# Nanobody variants against the TonB-dependent Receptor Plug Domain

The target is the TonB-dependent Receptor Plug Domain.

Target sequence: MKARTLLISLLFISSGVMAQVADDDPVYVLDSVVVNQAAIGQVSPDRIGVITIAKGSKAVLKYGSQAENGVVYIETKPFARKRVNVLLSQESPAYDSLLRKYGSDSSFYFIVNGKPVTPTNETGLMTIDRKTFRSVRVISDKEVQDKYQVMDRKAGIVITSSED

Starting nanobody, numbered sequentially along the chain: QVQLVESGGGLVQPGGSLRLSCAASGRGSSLSNFAILAWFRQAPGQGLEAVATIYTFNGNTYYADSVKGRFTISRDNSKNTLYLQMNSLRAEDTAVYYCAAARYRSSQYDYWGQGTLVTVSS

Predicted starting complex, target first:
Amino acid sequence: MKARTLLISLLFISSGVMAQVADDDPVYVLDSVVVNQAAIGQVSPDRIGVITIAKGSKAVLKYGSQAENGVVYIETKPFARKRVNVLLSQESPAYDSLLRKYGSDSSFYFIVNGKPVTPTNETGLMTIDRKTFRSVRVISDKEVQDKYQVMDRKAGIVITSSED
Amino acid sequence: QVQLVESGGGLVQPGGSLRLSCAASGRGSSLSNFAILAWFRQAPGQGLEAVATIYTFNGNTYYADSVKGRFTISRDNSKNTLYLQMNSLRAEDTAVYYCAAARYRSSQYDYWGQGTLVTVSS
Repeated sequence: MKARTLLISLLFISSGVMAQVADDDPVYVLDSVVVNQAAIGQVSPDRIGVITIAKGSKAVLKYGSQAENGVVYIETKPFARKRVNVLLSQESPAYDSLLRKYGSDSSFYFIVNGKPVTPTNETGLMTIDRKTFRSVRVISDKEVQDKYQVMDRKAGIVITSSED
Repeated sequence: QVQLVESGGGLVQPGGSLRLSCAASGRGSSLSNFAILAWFRQAPGQGLEAVATIYTFNGNTYYADSVKGRFTISRDNSKNTLYLQMNSLRAEDTAVYYCAAARYRSSQYDYWGQGTLVTVSS
């Protein structure tokens, strides 16, 4: 400990690496791009969709020794929503056709594990990934109206996942 | 069950200072278990406004433009307490202030305090 402290002090003087918090920092990944800490501070809290932490050998294999301190994955709401749409399109040709027809998912009524997705609670939808995903089914606007009493939606999207 | 309890509100003159505290308690309440810690406020007849935020994984902060340079969010993990230092207070800072916390893998603040009233009046 004492010898390591002296060597660290000398290295910092000689290399100009003072206050390199990077030695203790995790890897930060914002919308799939490795970023520095300053980039995270520029993201408004209301735009954040999902934050997760990963640790372990897979993270170190992918991101190198910096990831021994962990990887913080940060996804904005639009990025998380797009990622889920890519997954659903790959799993359902019906969904893919529907999404191409309307150009966005804004007119769809999503139901995840029996719970409708609302503007104030999108977590169930945005947190879906390939490990948690089980199934997706497209239902008609008539079925949405009849079963959920929701008007003005072009379709219903019924999703089952293992993380409610 | 996680509980958040605010304290430190009160009556203060314009230009004065207050420090708000938000103590977290209960199972799983360690501040390091949350991804985001925040202060919100609500003036009479107004909606909720996010005032200050801290990202726990790196300590980065975010402030509303109306409070930049006057307010400081901080935390003390040993006391399991979030703080809001409010300086140079103005009449428009009068509101009920709430602390809030969001867990990892959530897009929503899951835990809220009951609020503490701050009144800035001469």

All structures and effects on binding here are computed predictions, not measurements.

## 1. Phenylalanine 57 to tryptophan

The first edit changes the binder's phenylalanine 57 to tryptophan, in CDR2. Phe57 has no contacts to report, because the starting design cannot be placed reliably on the target. Computed binding goes down. The variant cannot be placed either, so contacts offer no explanation. The starting design remains the running best.

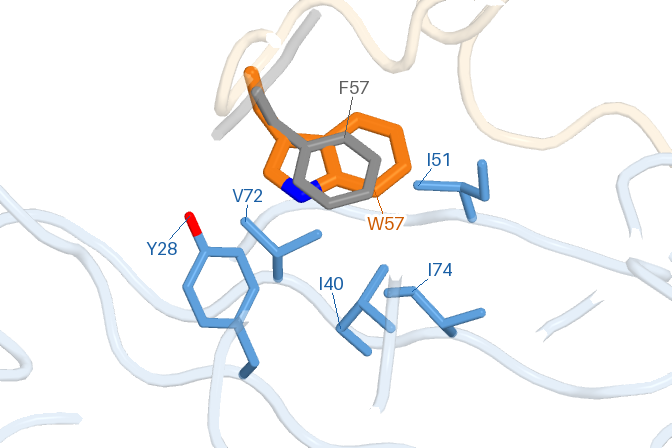
Phenylalanine 57 to tryptophan, with the old side chain in gray, the new one in orange, and target residues Tyr28, Ile40, Ile51, Val72 and Ile74 in blue. Each close-up shows one of several predicted models, with close polar atoms joined by dashes; the discussion ignores those that don't recur across predictions.

## 2. Asparagine 60 to glutamine

This variant changes asparagine 60 to glutamine, another CDR2 position with no assignable contacts. It comes out far ahead in the prediction and becomes the running best. The nanobody now takes a defined position, with Gln60 resting against target Gln37 and hydrogen bonding to the backbone of target Gly41. The extra methylene probably lets the amide reach a backbone group too distant for asparagine.

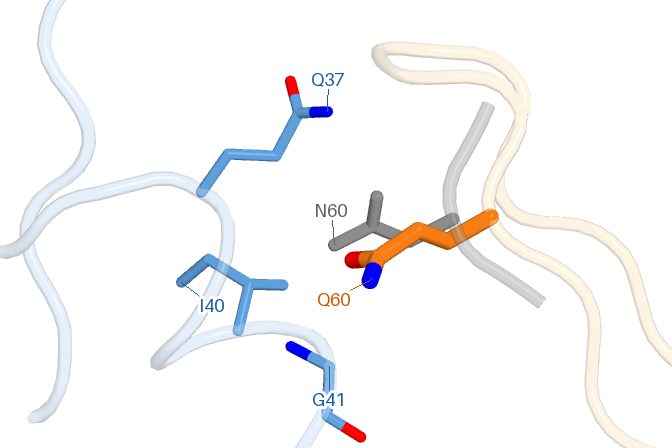
Asparagine 60 to glutamine, with target Gln37, Ile40 and Gly41.

## 3. Glutamine 108 to tyrosine

In the binder's CDR3, Gln108 lies against target Asn121, and the edit takes glutamine 108 to tyrosine. The variant scores far below the running best, so Gln108 stays. Tyr108 touches target Thr120, Asn121 and Glu122 and hydrogen bonds to the backbone of Pro119. These added contacts do not explain the loss, though a bulky ring may fit this polar patch poorly.

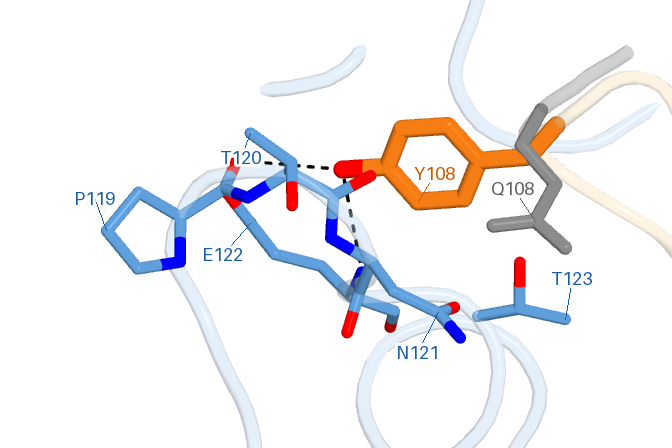
Glutamine 108 to tyrosine, with target residues Pro119 through Thr123.

## 4. Phenylalanine 57 to leucine

In the running best, the binder's Phe57 sits among target Tyr28, Ile40, Ile51, Val72 and Ile74. With phenylalanine 57 changed to leucine, computed binding goes down sharply, and the edit is dropped. The nanobody no longer has a reliable placement. Leucine is also hydrophobic, but it likely lacks the size and flat face needed to fill this pocket.

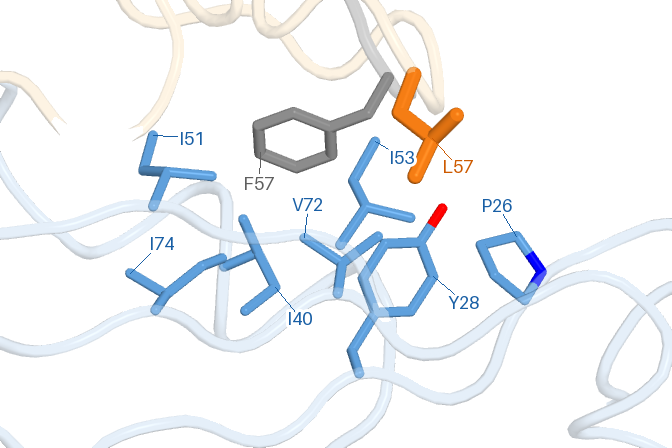
Phenylalanine 57 to leucine, with target residues including Tyr28, Ile40, Ile51, Val72 and Ile74.

## 5. Serine 107 to threonine

The edit is serine 107 to threonine in CDR3, where Ser107 hydrogen bonds to the side chain and backbone of target Thr123. Computed binding goes up, and Thr107 joins Gln60 in the running best.

Thr107 keeps those bonds, adds one to the backbone of target Glu122, and nestles against Glu122, Thr123 and Met126. Nearby, binder Arg105 now touches target Thr127, and binder Gln108 gains a hydrogen bond to Thr123 as binder Ser106 loses one. The added methyl group seems to supply packing while the hydroxyl keeps its polar role.

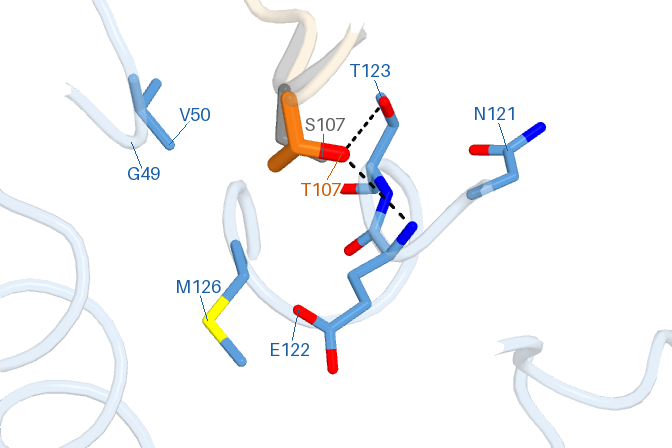
Serine 107 to threonine, with target residues including Glu122, Thr123 and Met126.

## 6. Glutamine 108 to glutamate

The binder's Gln108 now touches target Asn121 and hydrogen bonds to Thr123. Changing glutamine 108 to glutamate puts the variant behind in the prediction, and the running best stands. Glu108 still meets Asn121 but loses the hydrogen bond. Unlike an amide, a carboxylate cannot donate such a bond, and its charge may be unwelcome near target Glu122.

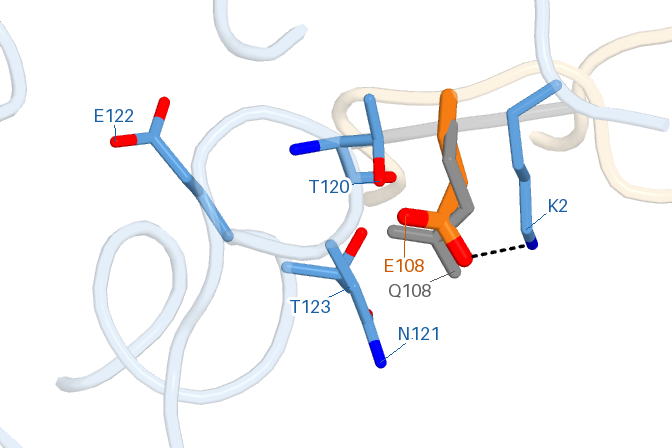
Glutamine 108 to glutamate, with target Lys2 and Thr120 through Thr123.

## 7. Tyrosine 104 to threonine and threonine 107 to valine

Two CDR3 edits come together: tyrosine 104 to threonine and threonine 107 to valine. Tyr104 lies along the target strand at Ile51, Thr52 and Ile53, while Thr107 engages target Glu122, Thr123 and Met126. The pair scores far below the running best, and neither edit is kept.

Thr104 reaches only Ile53. Val107, lacking a hydroxyl, leaves the helix and contacts target Ile48 through Ile51. Binder Ser106 and Gln108 pick up contacts with target Thr123, but binder Tyr55, Asn58 and Arg105 lose theirs with target Ile40, Tyr28 and Thr127, respectively. The missing ring, the missing hydroxyl or both could be responsible.

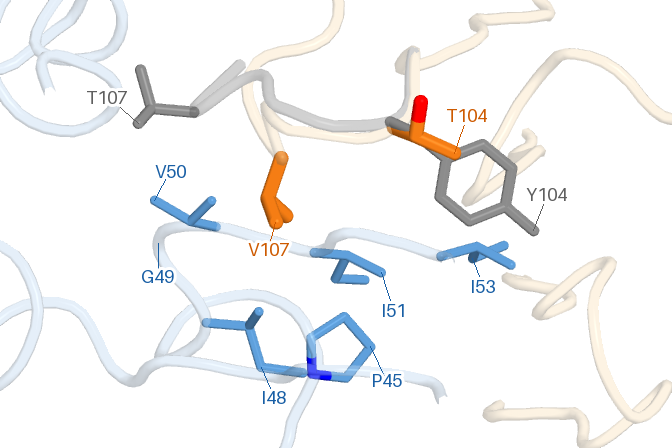
Tyrosine 104 to threonine and threonine 107 to valine, with the old binder overlaid on the new pose beside target Pro45, Ile48 through Ile51, and Ile53.

## 8. Asparagine 58 to proline

Asn58 of CDR2 leans on target Tyr28, and this variant changes asparagine 58 to proline. Computed binding goes down steeply, leaving the running best unchanged. The complex becomes too uncertain to assign contacts. Proline restricts the backbone and removes its amide hydrogen, which may distort the loop that presents the binder's Phe57.

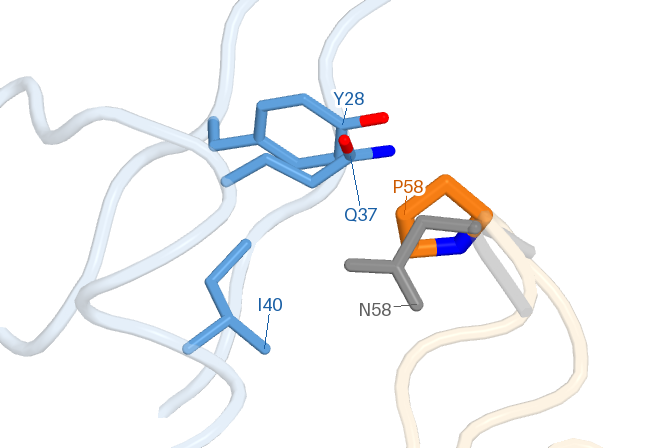
Asparagine 58 to proline, with target Tyr28, Gln37 and Ile40.

## 9. Asparagine 58 to isoleucine and alanine 102 to arginine

This variant combines asparagine 58 to isoleucine with alanine 102 to arginine. Asn58 touches target Tyr28, while Ala102 in CDR3 has no consistent partner on the target. The variant scores above the running best, and both edits are carried forward.

Ile58 contacts target Tyr28, Gln37 and Ile40, and Arg102 hydrogen bonds to the backbone of target Ile48 and Gly49. Binder Tyr55 gains a bond to the backbone of target Ser44 and a contact with Ile48. Binder Tyr62 loses its bond to the backbone of target Ile40, and binder Tyr104 parts from target Thr52. Wider hydrophobic coverage and new hydrogen bonds are both plausible causes, but neither edit is tested alone.

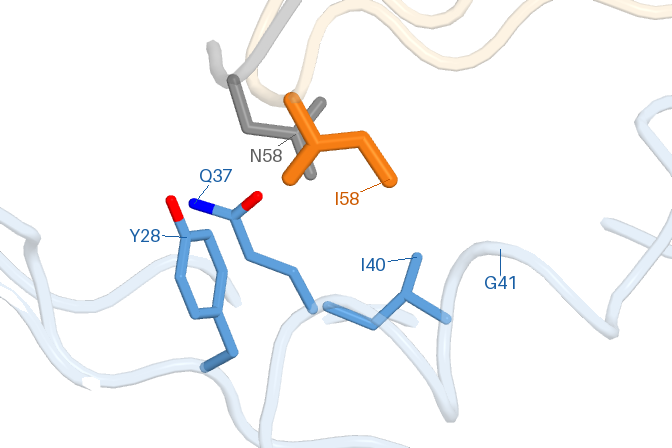
Asparagine 58 to isoleucine, with target Tyr28, Gln37, Ile40 and Gly41.

## 10. Isoleucine 58 to proline

Here the edit is isoleucine 58 to proline, replacing the side chain that covers target Tyr28, Gln37 and Ile40. It comes out behind in the prediction, so Ile58 stays.

Pro58 touches the same residues, but its neighbors shift. Binder Phe57 trades target Ile40 and Ile51 for Ile53. Binder Tyr55 loses its bond to target Ser44 and meets Ile51, and binder Gln60 touches target Gln37. Proline again appears to disturb the loop, here drawing Phe57 partly out of its pocket.

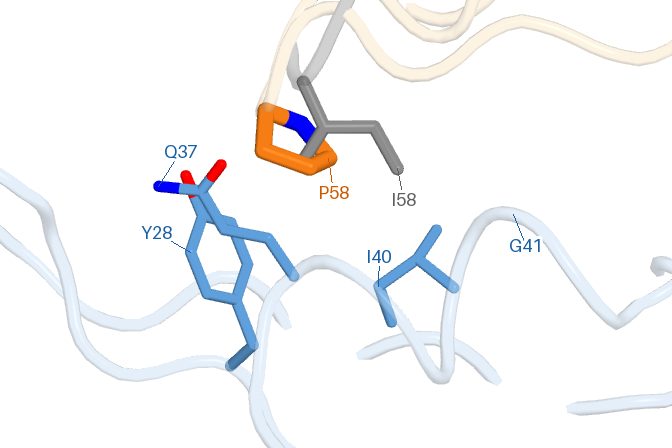
Isoleucine 58 to proline, with target Tyr28, Gln37, Ile40 and Gly41.

## 11. Phenylalanine 57 to tyrosine

Changing phenylalanine 57 to tyrosine adds a hydroxyl to the ring enclosed by target Tyr28, Ile40, Ile51, Val72 and Ile74. Computed binding goes down, and Phe57 is retained.

Of those partners, Tyr57 keeps only Val72, turning toward target Pro26 and Ile53 and hydrogen bonding to the backbone of Asn69. Binder Tyr55 and Ile58 find new contacts, but Tyr55 loses target Ile40 and its bonds to the backbone of Val43 and Ser44. The hydroxyl probably needs a polar partner that the pocket does not offer.

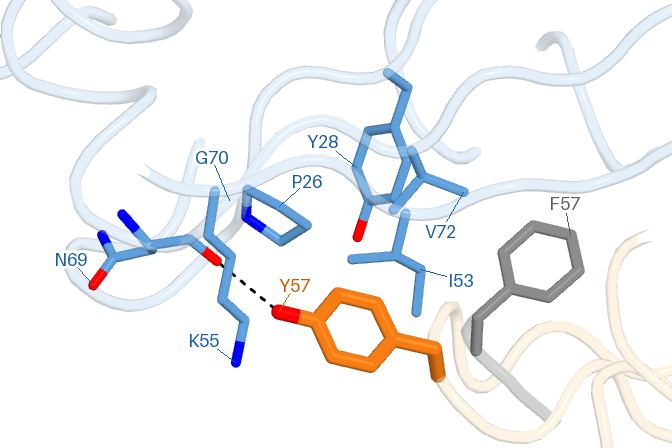
Phenylalanine 57 to tyrosine, with target residues including Pro26, Ile53, Asn69 and Val72.

## 12. Arginine 105 to histidine

Arg105 in CDR3 pairs its backbone with that of target Ile51 and touches Thr52 and Thr127. With arginine 105 changed to histidine, computed binding is about level, and the running best keeps Arg105. His105 preserves the backbone hydrogen bond and the Thr52 contact but misses Thr127. This suggests that the main chain matters more here than the long, charged side chain.

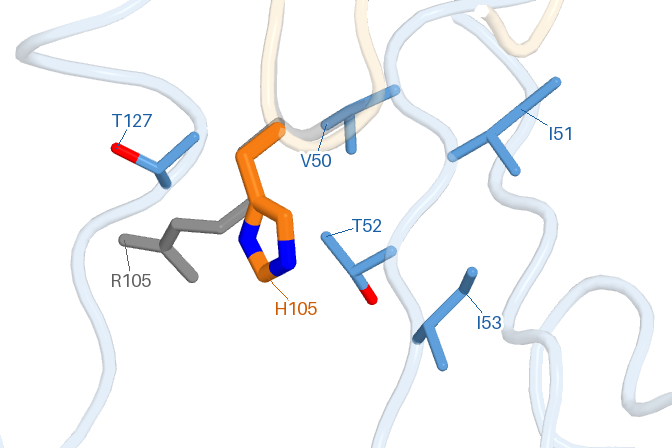
Arginine 105 to histidine, with target Val50 through Ile53 and Thr127.

## 13. Tyrosine 55 to tryptophan and tyrosine 62 to glutamine

The edits are tyrosine 55 to tryptophan and tyrosine 62 to glutamine, both in CDR2. Tyr55 contacts target Ile40, Pro45 and Ile48 and hydrogen bonds to the backbone of Val43 and Ser44. Tyr62 covers target Gly41 and Val43 through Pro45, bonding to the backbone of Gly41 and Val43. The variant scores below the running best, and both tyrosines stay.

Trp55 keeps the packing but loses the hydrogen bonds, whereas Gln62 keeps the bonds but rests only on Pro45. Binder Arg102 and Thr107 gain contacts, while binder Thr53 and Gln60 lose theirs. Tyrosine may suit this stretch by offering a ring and a hydroxyl together, although the effects of the two edits cannot be separated.

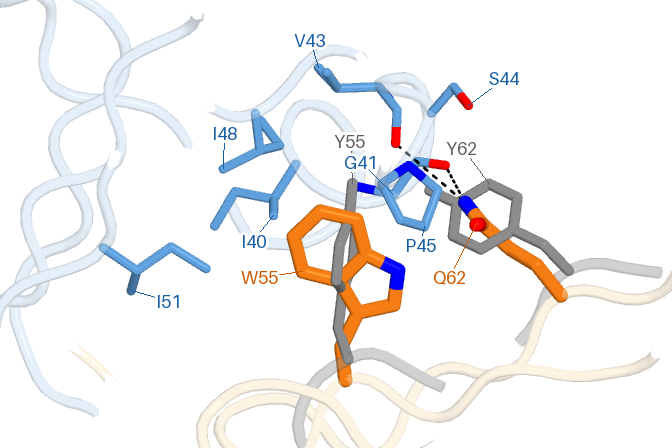
Tyrosine 55 to tryptophan and tyrosine 62 to glutamine, with target residues including Ile40, Gly41, Val43, Ser44, Pro45 and Ile48.

## 14. Glutamine 108 to threonine

This variant changes glutamine 108 to threonine, shortening the side chain that touches target Asn121 and bonds to Thr123. The prediction is roughly a tie, and Gln108 remains. Thr108 still meets Asn121 and hydrogen bonds to the backbone of target Thr120 instead. One neutral, polar side chain of modest size can apparently stand in for another here.

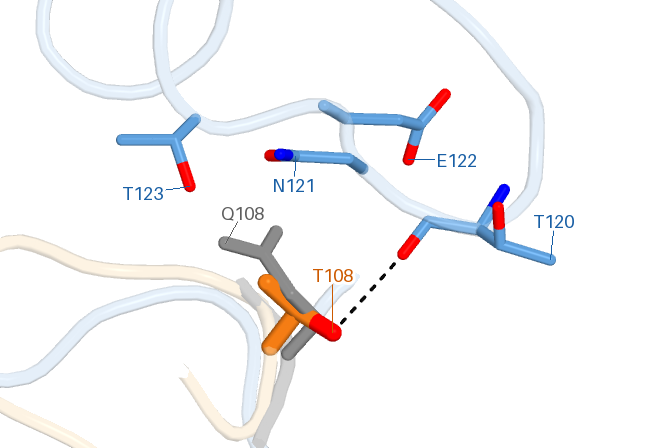
Glutamine 108 to threonine, with target Thr120 through Thr123.

## 15. Threonine 107 to arginine

The binder's Thr107 hydrogen bonds to target Glu122 and Thr123 and sits against Met126. Changing threonine 107 to arginine leaves the variant far behind in the prediction, and the edit is discarded.

Arg107 only grazes target Thr123, Gly124 and Thr127. Binder Tyr104 regains target Thr52, but binder Arg102, Arg105 and Gln108 lose their links to target Ile48, Thr127 and Thr123, respectively. Arginine is probably too long for the space that threonine fills, loosening the rest of CDR3.

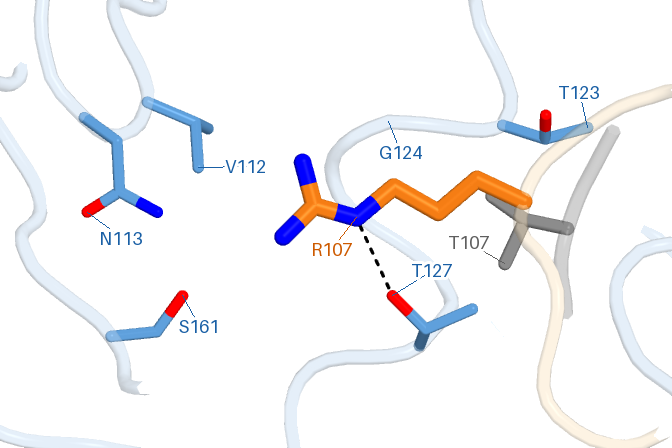
Threonine 107 to arginine, with the old binder overlaid on the new pose beside target residues including Thr123, Gly124 and Thr127.

## The resulting design

The overall best is variant 9, whose computed binding is far above that of the start. It carries asparagine 58 to isoleucine, asparagine 60 to glutamine, alanine 102 to arginine and serine 107 to threonine.

Final sequence: QVQLVESGGGLVQPGGSLRLSCAASGRGSSLSNFAILAWFRQAPGQGLEAVATIYTFIGQTYYADSVKGRFTISRDNSKNTLYLQMNSLRAEDTAVYYCAARRYRSTQYDYWGQGTLVTVSS

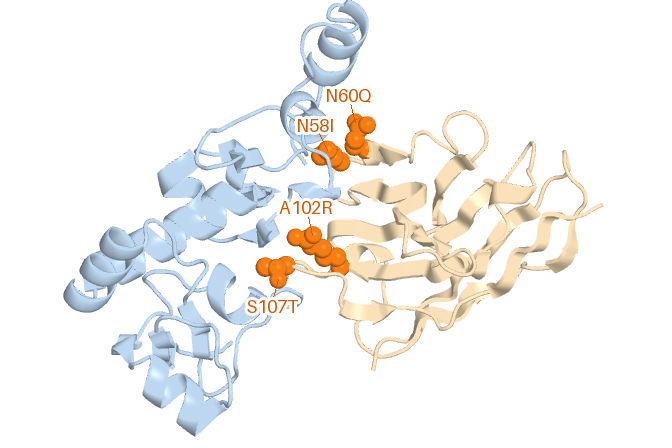
The whole final complex, with the target in pale blue, the binder in pale orange, and side chains that differ from the start as orange spheres.

## What this target wants from a binder

In CDR2, the predictions favor phenylalanine at binder position 57, filling the target's hydrophobic pocket of Tyr28, Ile40, Ile51, Val72 and Ile74. They also favor glutamine at 60, beside target Gly41, and tyrosines at 55 and 62, which combine packing with hydrogen bonds to the target backbone around Val43.

In CDR3, they favor a small hydroxyl-bearing residue at 107, preferably threonine, against the target helix at Glu122, Thr123 and Met126. Binder Tyr104 and the backbone of residue 105 hold the target strand at Ile51, with arginine or histidine acceptable at 105. Position 108 takes a neutral polar residue such as glutamine or threonine. Arg102, which reaches the target backbone, and hydrophobic Ile58 in CDR2 are supported only as a pair.

The predictions disfavor leucine, tyrosine or tryptophan at 57, proline at 58, arginine at 107, and tyrosine or glutamate at 108. They also disfavor Thr104 combined with Val107, and Trp55 combined with Gln62.